A tryptophan, the only one in the target sequence, sits just ahead of a short strand that runs on into a glycine-rich loop, with a helix lying alongside. The target is a bacterial NAD(P)-dependent oxidoreductase of the SDR family, possibly a single domain of it, and the binder is an 85-residue miniprotein. Nothing here has been assayed: the structures and all effects on binding are a model's predictions.

Target: MTDFQGRTILVTGGSGGIGGATVRHLRAVNADVIAAGRSREALDAIAKETGCRTVVFDLASEEEIRTALQDVDLWGVVNCGGFGGE

Starting binder: MLFPINSYELEKLLEKLKSKKDYKVEESEDGEYWVLRDKKGNSIAFKFEEDEDGPKYSELVIKADSKNGEEVVSVFFDALEEVLQ

In silico complex, binder last:
């Protein structure tokens, strides 16, 4: 079992289709996932389903998000986008 | 290093994805992304890049290339996990 288990991965666009599928997969292999997105409601749903942590950034600047995560030892970052999406 | 995938590991990822009989892998028209597509036409585009300023992590960019691209996300990560083992 390699590098995902126990690693912290930030997934941006985590409330969209690609992001949601990414979060679900990574949580199934026991990665520590922080899902970031613009919809609190959608993020709450994926967190309830998967146990991931969430950050809503429609209320925070890019700098505030970076500051909130600067003490987190991120192993990887996945930027998700979608057709017609973010 | 974050998402520690070098050019050798990327080649292995592409080989694993191309070996799957129900999927195709090709470069995007602009050459910036690789596209993973199933037989129904569901597809995602992906690439790996590092932050220009040298942050502590490399970044995977993944986006839908078609409607319903999310249908092939697990296949992509399954292959990636095998390469990283």
């Amino acid at each position: 079992m390699t590098d995902f288990q126990g690693r912290t991965i930030l997934v941006t666009g985590g409330s969209g289709g690609i992001g949601g599928a990414t979060v679900r997969h990574l949580r199934a292999v026991n990665a520590d996932v922080i899902a970031a997105g613009r919809s609190r409601e959608a993020l709450d749903a994926i967190a309830k389903e998967t146990g991931c942590r969430t950050v809503v950034f429609d209320l925070a600047s890019e700098e505030e998000i970076r500051t909130a995560l600067q003490d987190v030892d991120l192993w990887g970052v996945v930027n998700c986008g979608g057709f017609g999406g973010e | 290093m974050l998402f520690p995938i070098n050019s050798y590991e990327l080649e292995k990822l592409l080989e694993k994805l191309k070996s799957k009989k129900d999927y195709k892998v090709e470069e995007s028209e602009d050459g910036e992304y690789w596209v993973l597509r199933d037989k129904k036409g569901n597809s995602i585009a992906f690439k790996f890049e590092e932050d220009e300023d040298g942050p502590k992590y490399s970044e995977l960019v993944i986006k839908a290339d078609s409607k319903n691209g999310e249908e092939v996300v697990s296949v992509f990560f399954d292959a990636l996990e095998e390469v990283l083992q």

At the outset, the binder's fourth strand pairs with target V77 and N79, while its second helix lies against the target helix bearing I18, A21 and H25. Substitutions are always in the binder. Each design is made from, and compared with, the best so far, called the reference.

The first design combines L60→K and K63→H. L60 rests against target V78 and forms backbone hydrogen bonds with V77 and N79, while K63 touches target G81. In summary, the prediction is a large setback. No reliable complex emerges, plausibly because a charged lysine is costly to bury against valine, although the histidine may contribute.

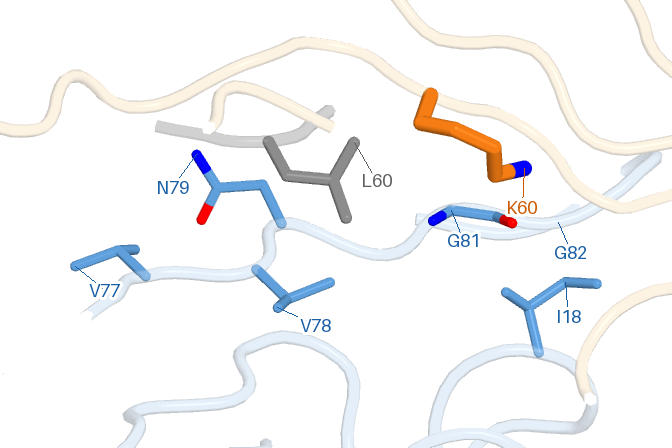
L60→K overlaid on the reference pose near target V77, V78 and N79, with the old side chain gray, the new one orange and target residues blue. Here and below, any dashes link polar atoms that lie close in one sampled model; the text goes by what most predictions agree on, which may be fewer bonds.

Next come E59→R and S74→D. E59 touches target V77 and hydrogen-bonds to N79, and S74 hydrogen-bonds to target H25. The resulting complex is predicted to be tighter than the reference. D74 keeps the bond to H25, and a carboxylate may suit histidine better than a hydroxyl does. R59 keeps the V77 contact but approaches the like charge of target R66, so the contacts do not clearly explain the gain. Both substitutions carry forward.

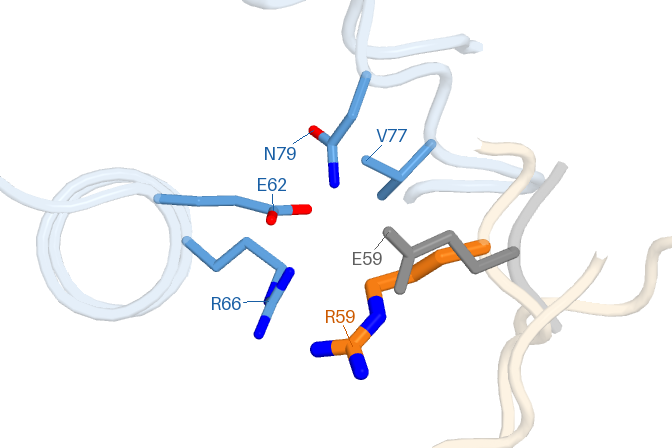
E59→R beside target E62, R66, V77 and N79.

Another design joins V61→Q, A64→T and F77→Q. V61 grazes target N79, A64 meets target I18 and the G81–F83 loop, and F77 nestles among target T22, H25 and L26. Introducing the three is expected to lower binding sharply. The model cannot place the binder with confidence. Trading a buried aromatic ring for a polar amide is a likely cause, though it is not tested alone.

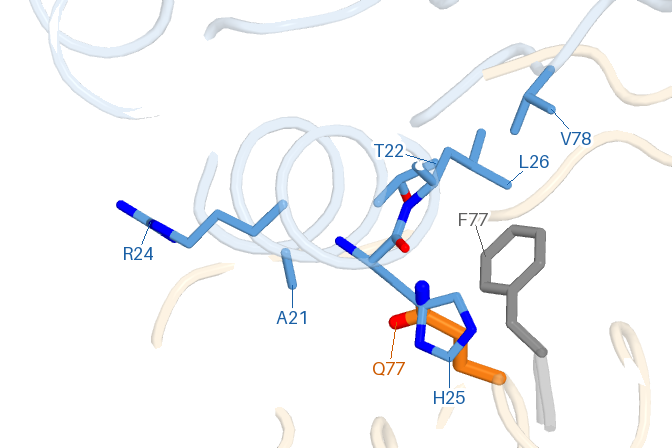
F77→Q overlaid on the reference pose near target T22, H25 and L26.

L2→M, D78→E and E81→F follow. L2 touches target L74 and W75, D78 brushes target H25, and E81 hydrogen-bonds to H25 while contacting target T2, F4 and V29. The computed result is a neutral change. M2 retains only W75 and E78 has no lasting partner. F81 gives up the H25 hydrogen bond but reaches target L26, so added nonpolar contact may offset the lost polar one. The reference stays.

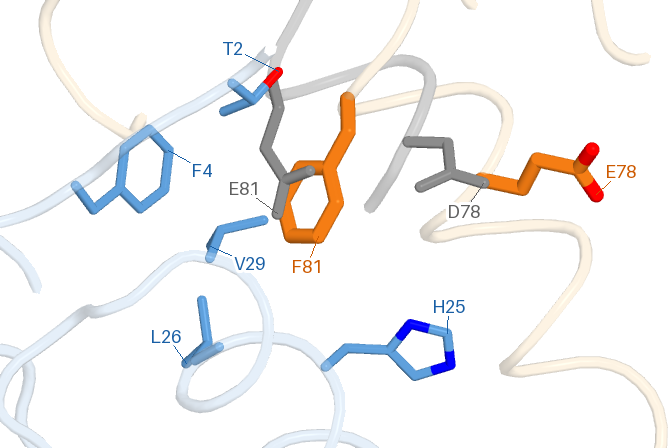
E81→F and D78→E with target T2, F4, H25, L26 and V29.

In the design with Y57→S, F77→H and E81→Q, the outgoing tyrosine leans on target V77, the phenylalanine on target T22, H25 and L26, and the glutamate on H25 and its surroundings. This variant is predicted to bind less tightly than the reference. S57 loses touch with the target, H77 hydrogen-bonds to T22 but leaves L26, and Q81 bonds to the target backbone at T2 and H25. The new hydrogen bonds apparently fail to repay the lost nonpolar contact.

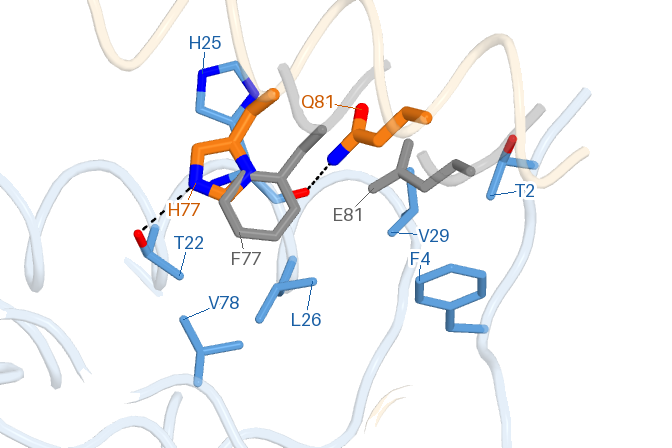
E81→Q and F77→H with target T2, T22, H25 and L26.

M1→S, P4→I, G54→V and P55→R all fall in loops. M1 skims target W75, and the others have no persistent contact. Together they are expected to raise binding. The new residues engage the target no more than the old, while elsewhere R59 gains target N79 and E81 loses target T2 and V29. Contacts offer little explanation, though replacing glycine and prolines could alter the shapes these loops prefer. All four enter the reference.

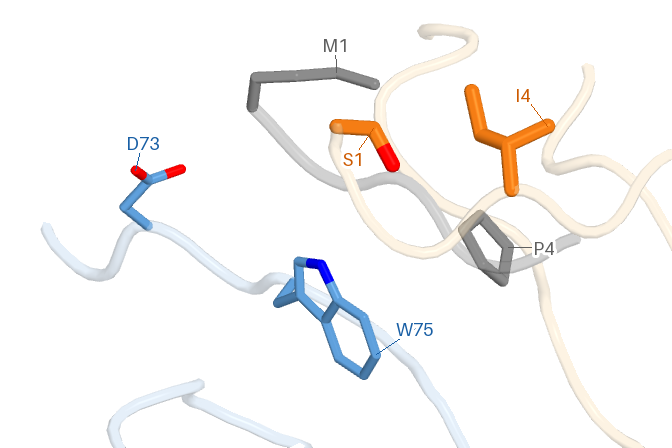
M1→S and P4→I with target D73 and W75.

V73→L, L80→N and L84→M lie along the binder's second helix. V73 sits against target I18 and A21, L80 against target F4, and L84 against target D3 and F4. The model's verdict is a large setback. L73 keeps the same partners, but N80 disengages and M84 moves to target W75. Stripping both leucines from F4 probably matters, although the extra bulk at position 73 could also count.

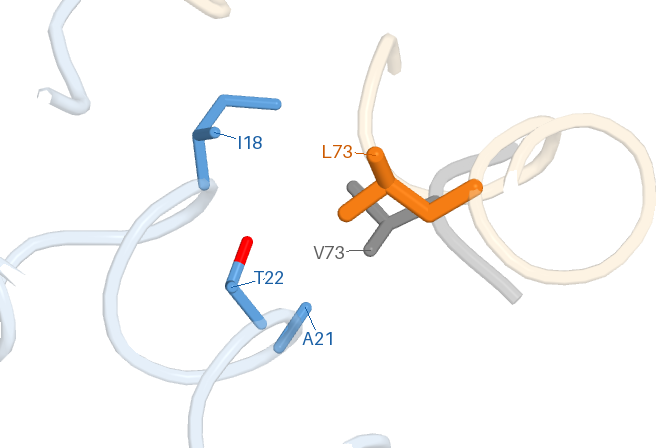
V73→L beside target I18, A21 and T22.

The next design carries F3→Y, Y57→L, L60→R and Q85→A. F3 lies along target W75 and G76, Y57 touches target L74 and V77, L60 covers target V78, and Q85 meets target M1. The complex is predicted to be far weaker than the reference. It has no dependable arrangement to inspect. A charge at position 60 is again a suspect, but any of the four could share responsibility.

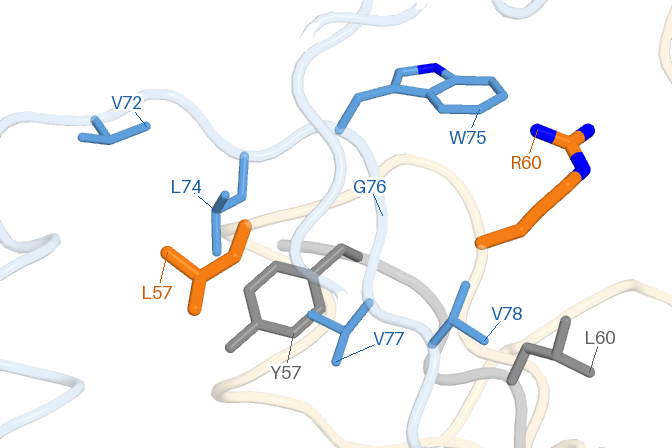
Y57→L and L60→R overlaid on the reference pose near target L74, V77 and V78.

S66→N and G69→P alter the approach to the second helix, where S66 lightly touches target F83 and G69 grazes target I18. Introducing them is expected to lower binding. N66 makes no steady contact. P69 settles against I18, while binder E70 leaves that residue for target A21 and a salt bridge with R24. Proline may constrain the start of the helix unfavorably, but the contacts alone do not account for the loss.

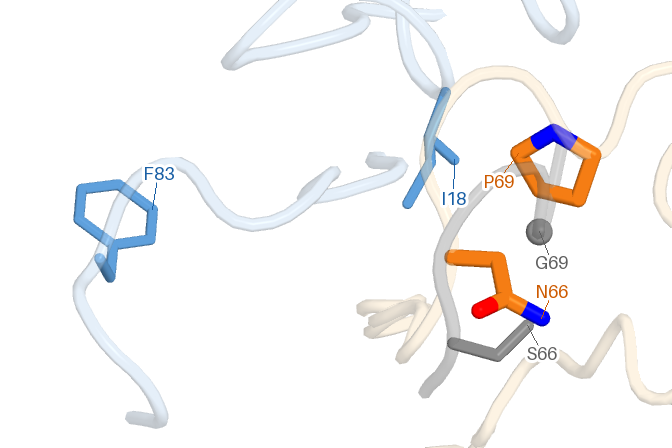
G69→P and S66→N with target I18 and F83.

D53→K is paired with E70→D. D53 has no regular partner, and E70 rests on target I18. In sum, the pair is a large predicted setback. D70 touches target A21 and forms a salt bridge with R24, but K53 comes near target R66, binder D51 approaches target E62, and binder S58 loses its backbone bond to target V77. Like charges and frayed strand pairing may outweigh the new bridge.

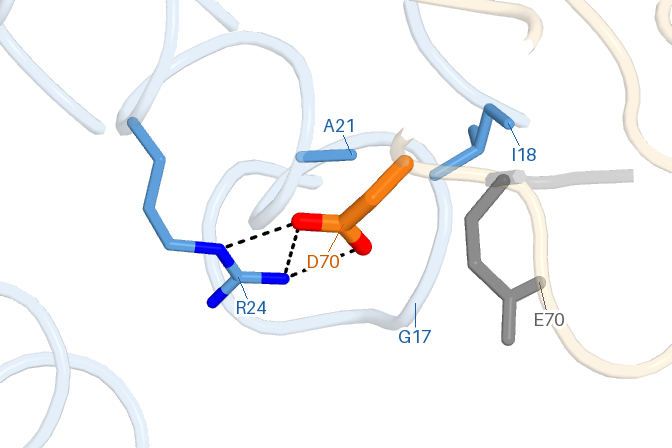
E70→D with target G17, I18, A21 and R24.

E70→D also appears with I62→E. Both original residues touch target I18, and I62 additionally contacts target C80 and makes backbone bonds with N79 and G81. This variant is computed to bind far less tightly than the reference. No credible pose is found. A carboxylate in place of isoleucine probably suits this nonpolar spot poorly, though E70→D cannot be excluded.

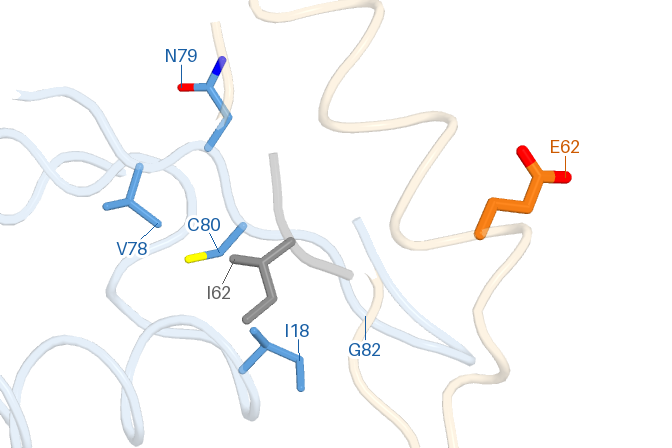
I62→E overlaid on the reference pose near target I18, N79 and C80.

V61→I and K67→R both conserve chemical character. V61 only brushes target N79, and K67 lies against target F83. Making them is expected to reduce binding greatly. I61 remains marginal, R67 leaves F83, and binder E70 slips from target I18 to A21. These modest shifts do not readily explain so large a drop.

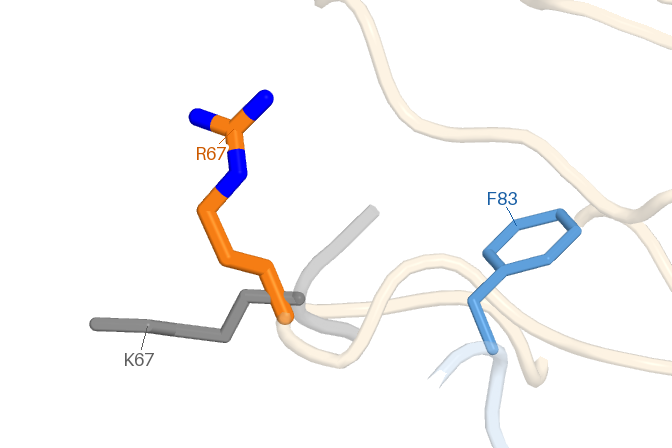
K67→R with target F83.

F3→I, L60→Q and E70→D replace residues that contact target W75 and G76, V78, and I18, respectively. The prediction amounts to a large setback. The binder again lacks a trustworthy placement. Glutamine is uncharged, so if position 60 is responsible, polarity may be enough to disturb it, but the companion substitutions leave this open.

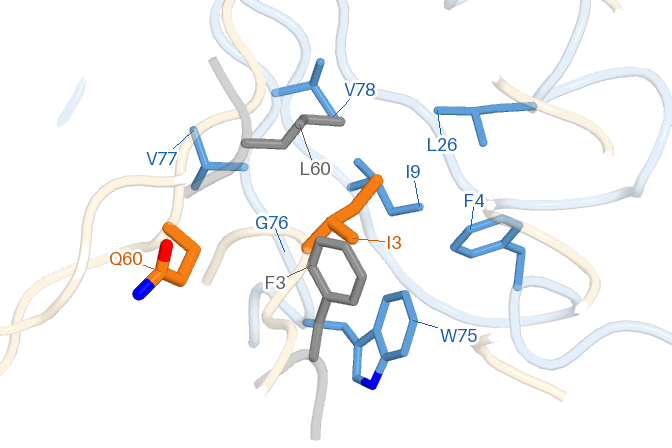
L60→Q and F3→I overlaid on the reference pose near target F4, W75 and V78.

K56→L, Y57→S and S58→I rewrite the start of the binder's fourth strand. K56 has no stable contact, Y57 touches target L74 and V77, and S58 makes a backbone bond with V77. The complex is predicted to be far tighter than the reference.

The pose shifts, and the strand pairing slides by two residues. L56 now bonds to the backbone of target W75 and V77, with its side chain against target F4 and W75. I58 takes over the former role of L60, covering target V78 and pairing with V77 and N79, while S57 merely grazes V77. Binder S28, E29 and Y33 gain contacts with target G85 and E86. Side chains on a strand alternate between faces, so nonpolar residues at 56, 58 and 60 form a continuous ridge, which plausibly favors the new alignment. The three substitutions carry forward as a set.

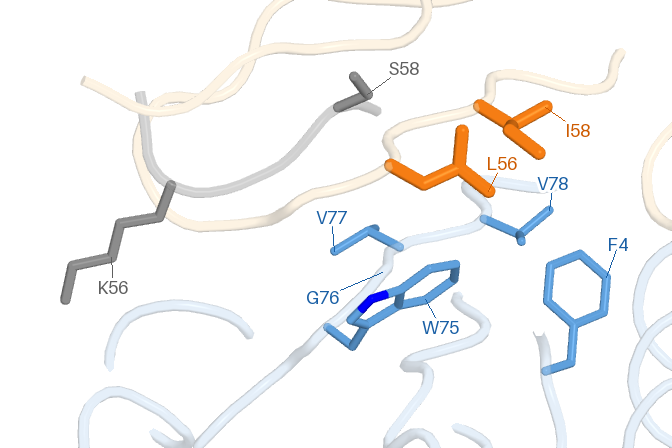
K56→L and S58→I, with the earlier binder overlaid on the new pose near target F4, W75, V77 and V78.

V35→N and L60→T are tried on this reference. V35 skims target G85, and L60 now contacts target V78 and C80 while pairing with N79 and G81. Introducing them is expected to lower binding steeply. No convincing complex results. Threonine, like the other replacements at 60, is more polar than leucine and probably weakens the ridge, while asparagine may unsettle the binder's own sheet.

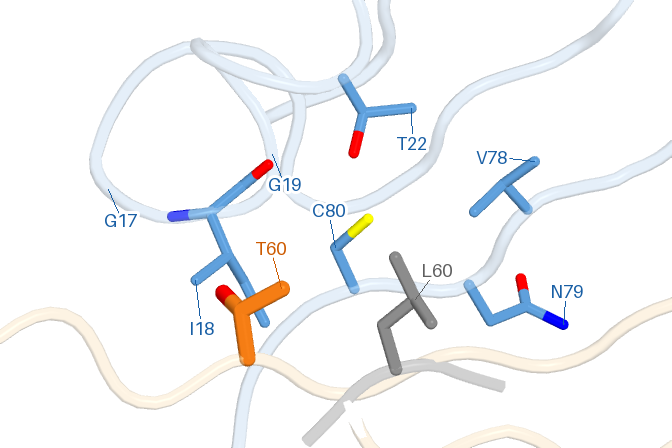
L60→T overlaid on the reference pose near target I18, V78 and C80.

E70→M and F77→Y return to the helix. E70 now touches target G17 and A21 and forms a salt bridge with R24, while F77 is enclosed by target F4, T22, H25, L26 and V78. The computed outcome is a large setback. M70 trades the bridge for target I18. Y77 hydrogen-bonds to T22 but loses F4, L26 and V78, and contacts with target G85 and E86 are lost too. As with histidine, a polar group seems to draw the ring from its nonpolar neighbors, although the missing bridge may also matter.

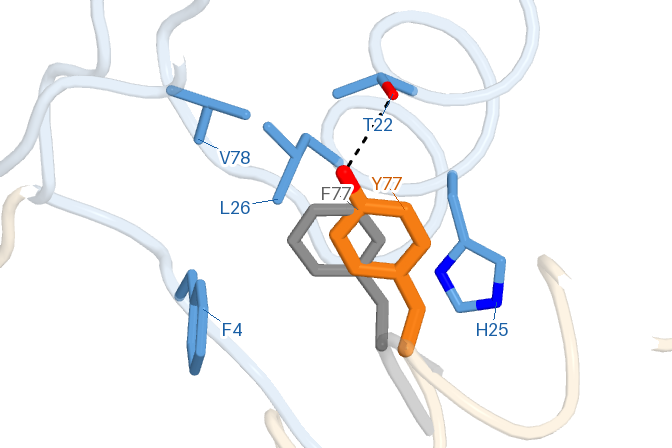
F77→Y with target F4, T22, H25, L26 and V78.

D30→H accompanies L56→W. D30 touches target E86, and L56 lies against target F4 and W75. The variant is predicted to bind less tightly than the reference. H30 disengages, whereas W56 keeps its backbone bonds and extends to target I9, G76, V77 and V78. However, binder S28, E29 and Y33 lose their hold on target G85 and E86. Either substitution could disturb that end of the interface, and a wider local footprint does not appear to compensate.

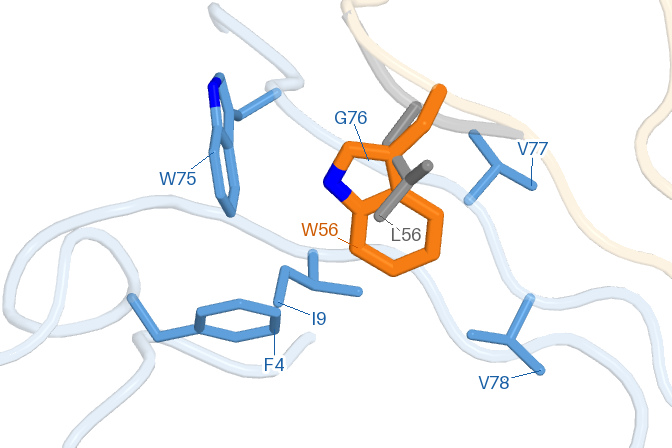
L56→W among target F4, I9, W75, V77 and V78.

The best design overall is therefore the one that introduced K56→L, Y57→S and S58→I, retaining E59→R, S74→D, M1→S, P4→I, G54→V and P55→R. It is predicted to bind far better than the start, with a confidently modelled interface.

Final binder: SLFIINSYELEKLLEKLKSKKDYKVEESEDGEYWVLRDKKGNSIAFKFEEDEDVRLSIRLVIKADSKNGEEVVDVFFDALEEVLQ

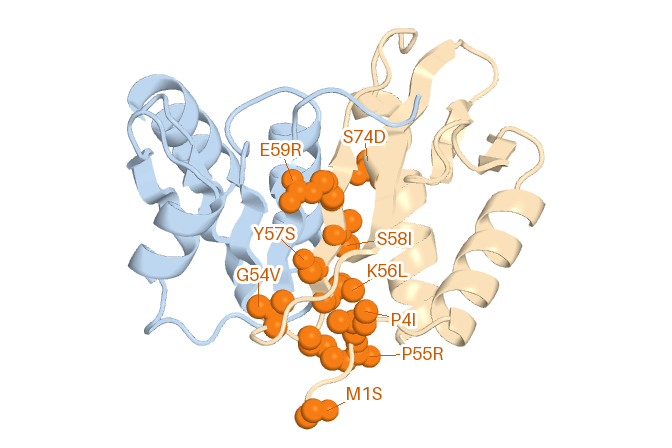
The whole final complex, with the target pale blue, the binder pale orange and side chains that differ from the start as orange spheres.

The predictions favor a binder that pairs backbone to backbone with the target from W75 into the glycine-rich loop. Aliphatic side chains at binder positions 56, 58 and 60 should cover target F4, W75, V78 and C80, with I62 against target F83. On the binder's helix, the favored arrangement keeps phenylalanine at 77 in the nonpolar pocket, valine at 73 against target I18 and A21, and leucines at 80 and 84 against target F4.

Charged groups belong at the rim, where binder D74 and E81 hydrogen-bond to target H25, E70 meets target R24, D51 and D53 meet target R66, R59 meets target E62, and K63 meets target E86. Because substitutions were always tested in groups, these individual roles remain inferences. The predictions argue against polar replacements at 60, 62, 77 and 80, against placing like charges together, and against gaining a hydrogen bond or extra bulk at the expense of contacts already in place.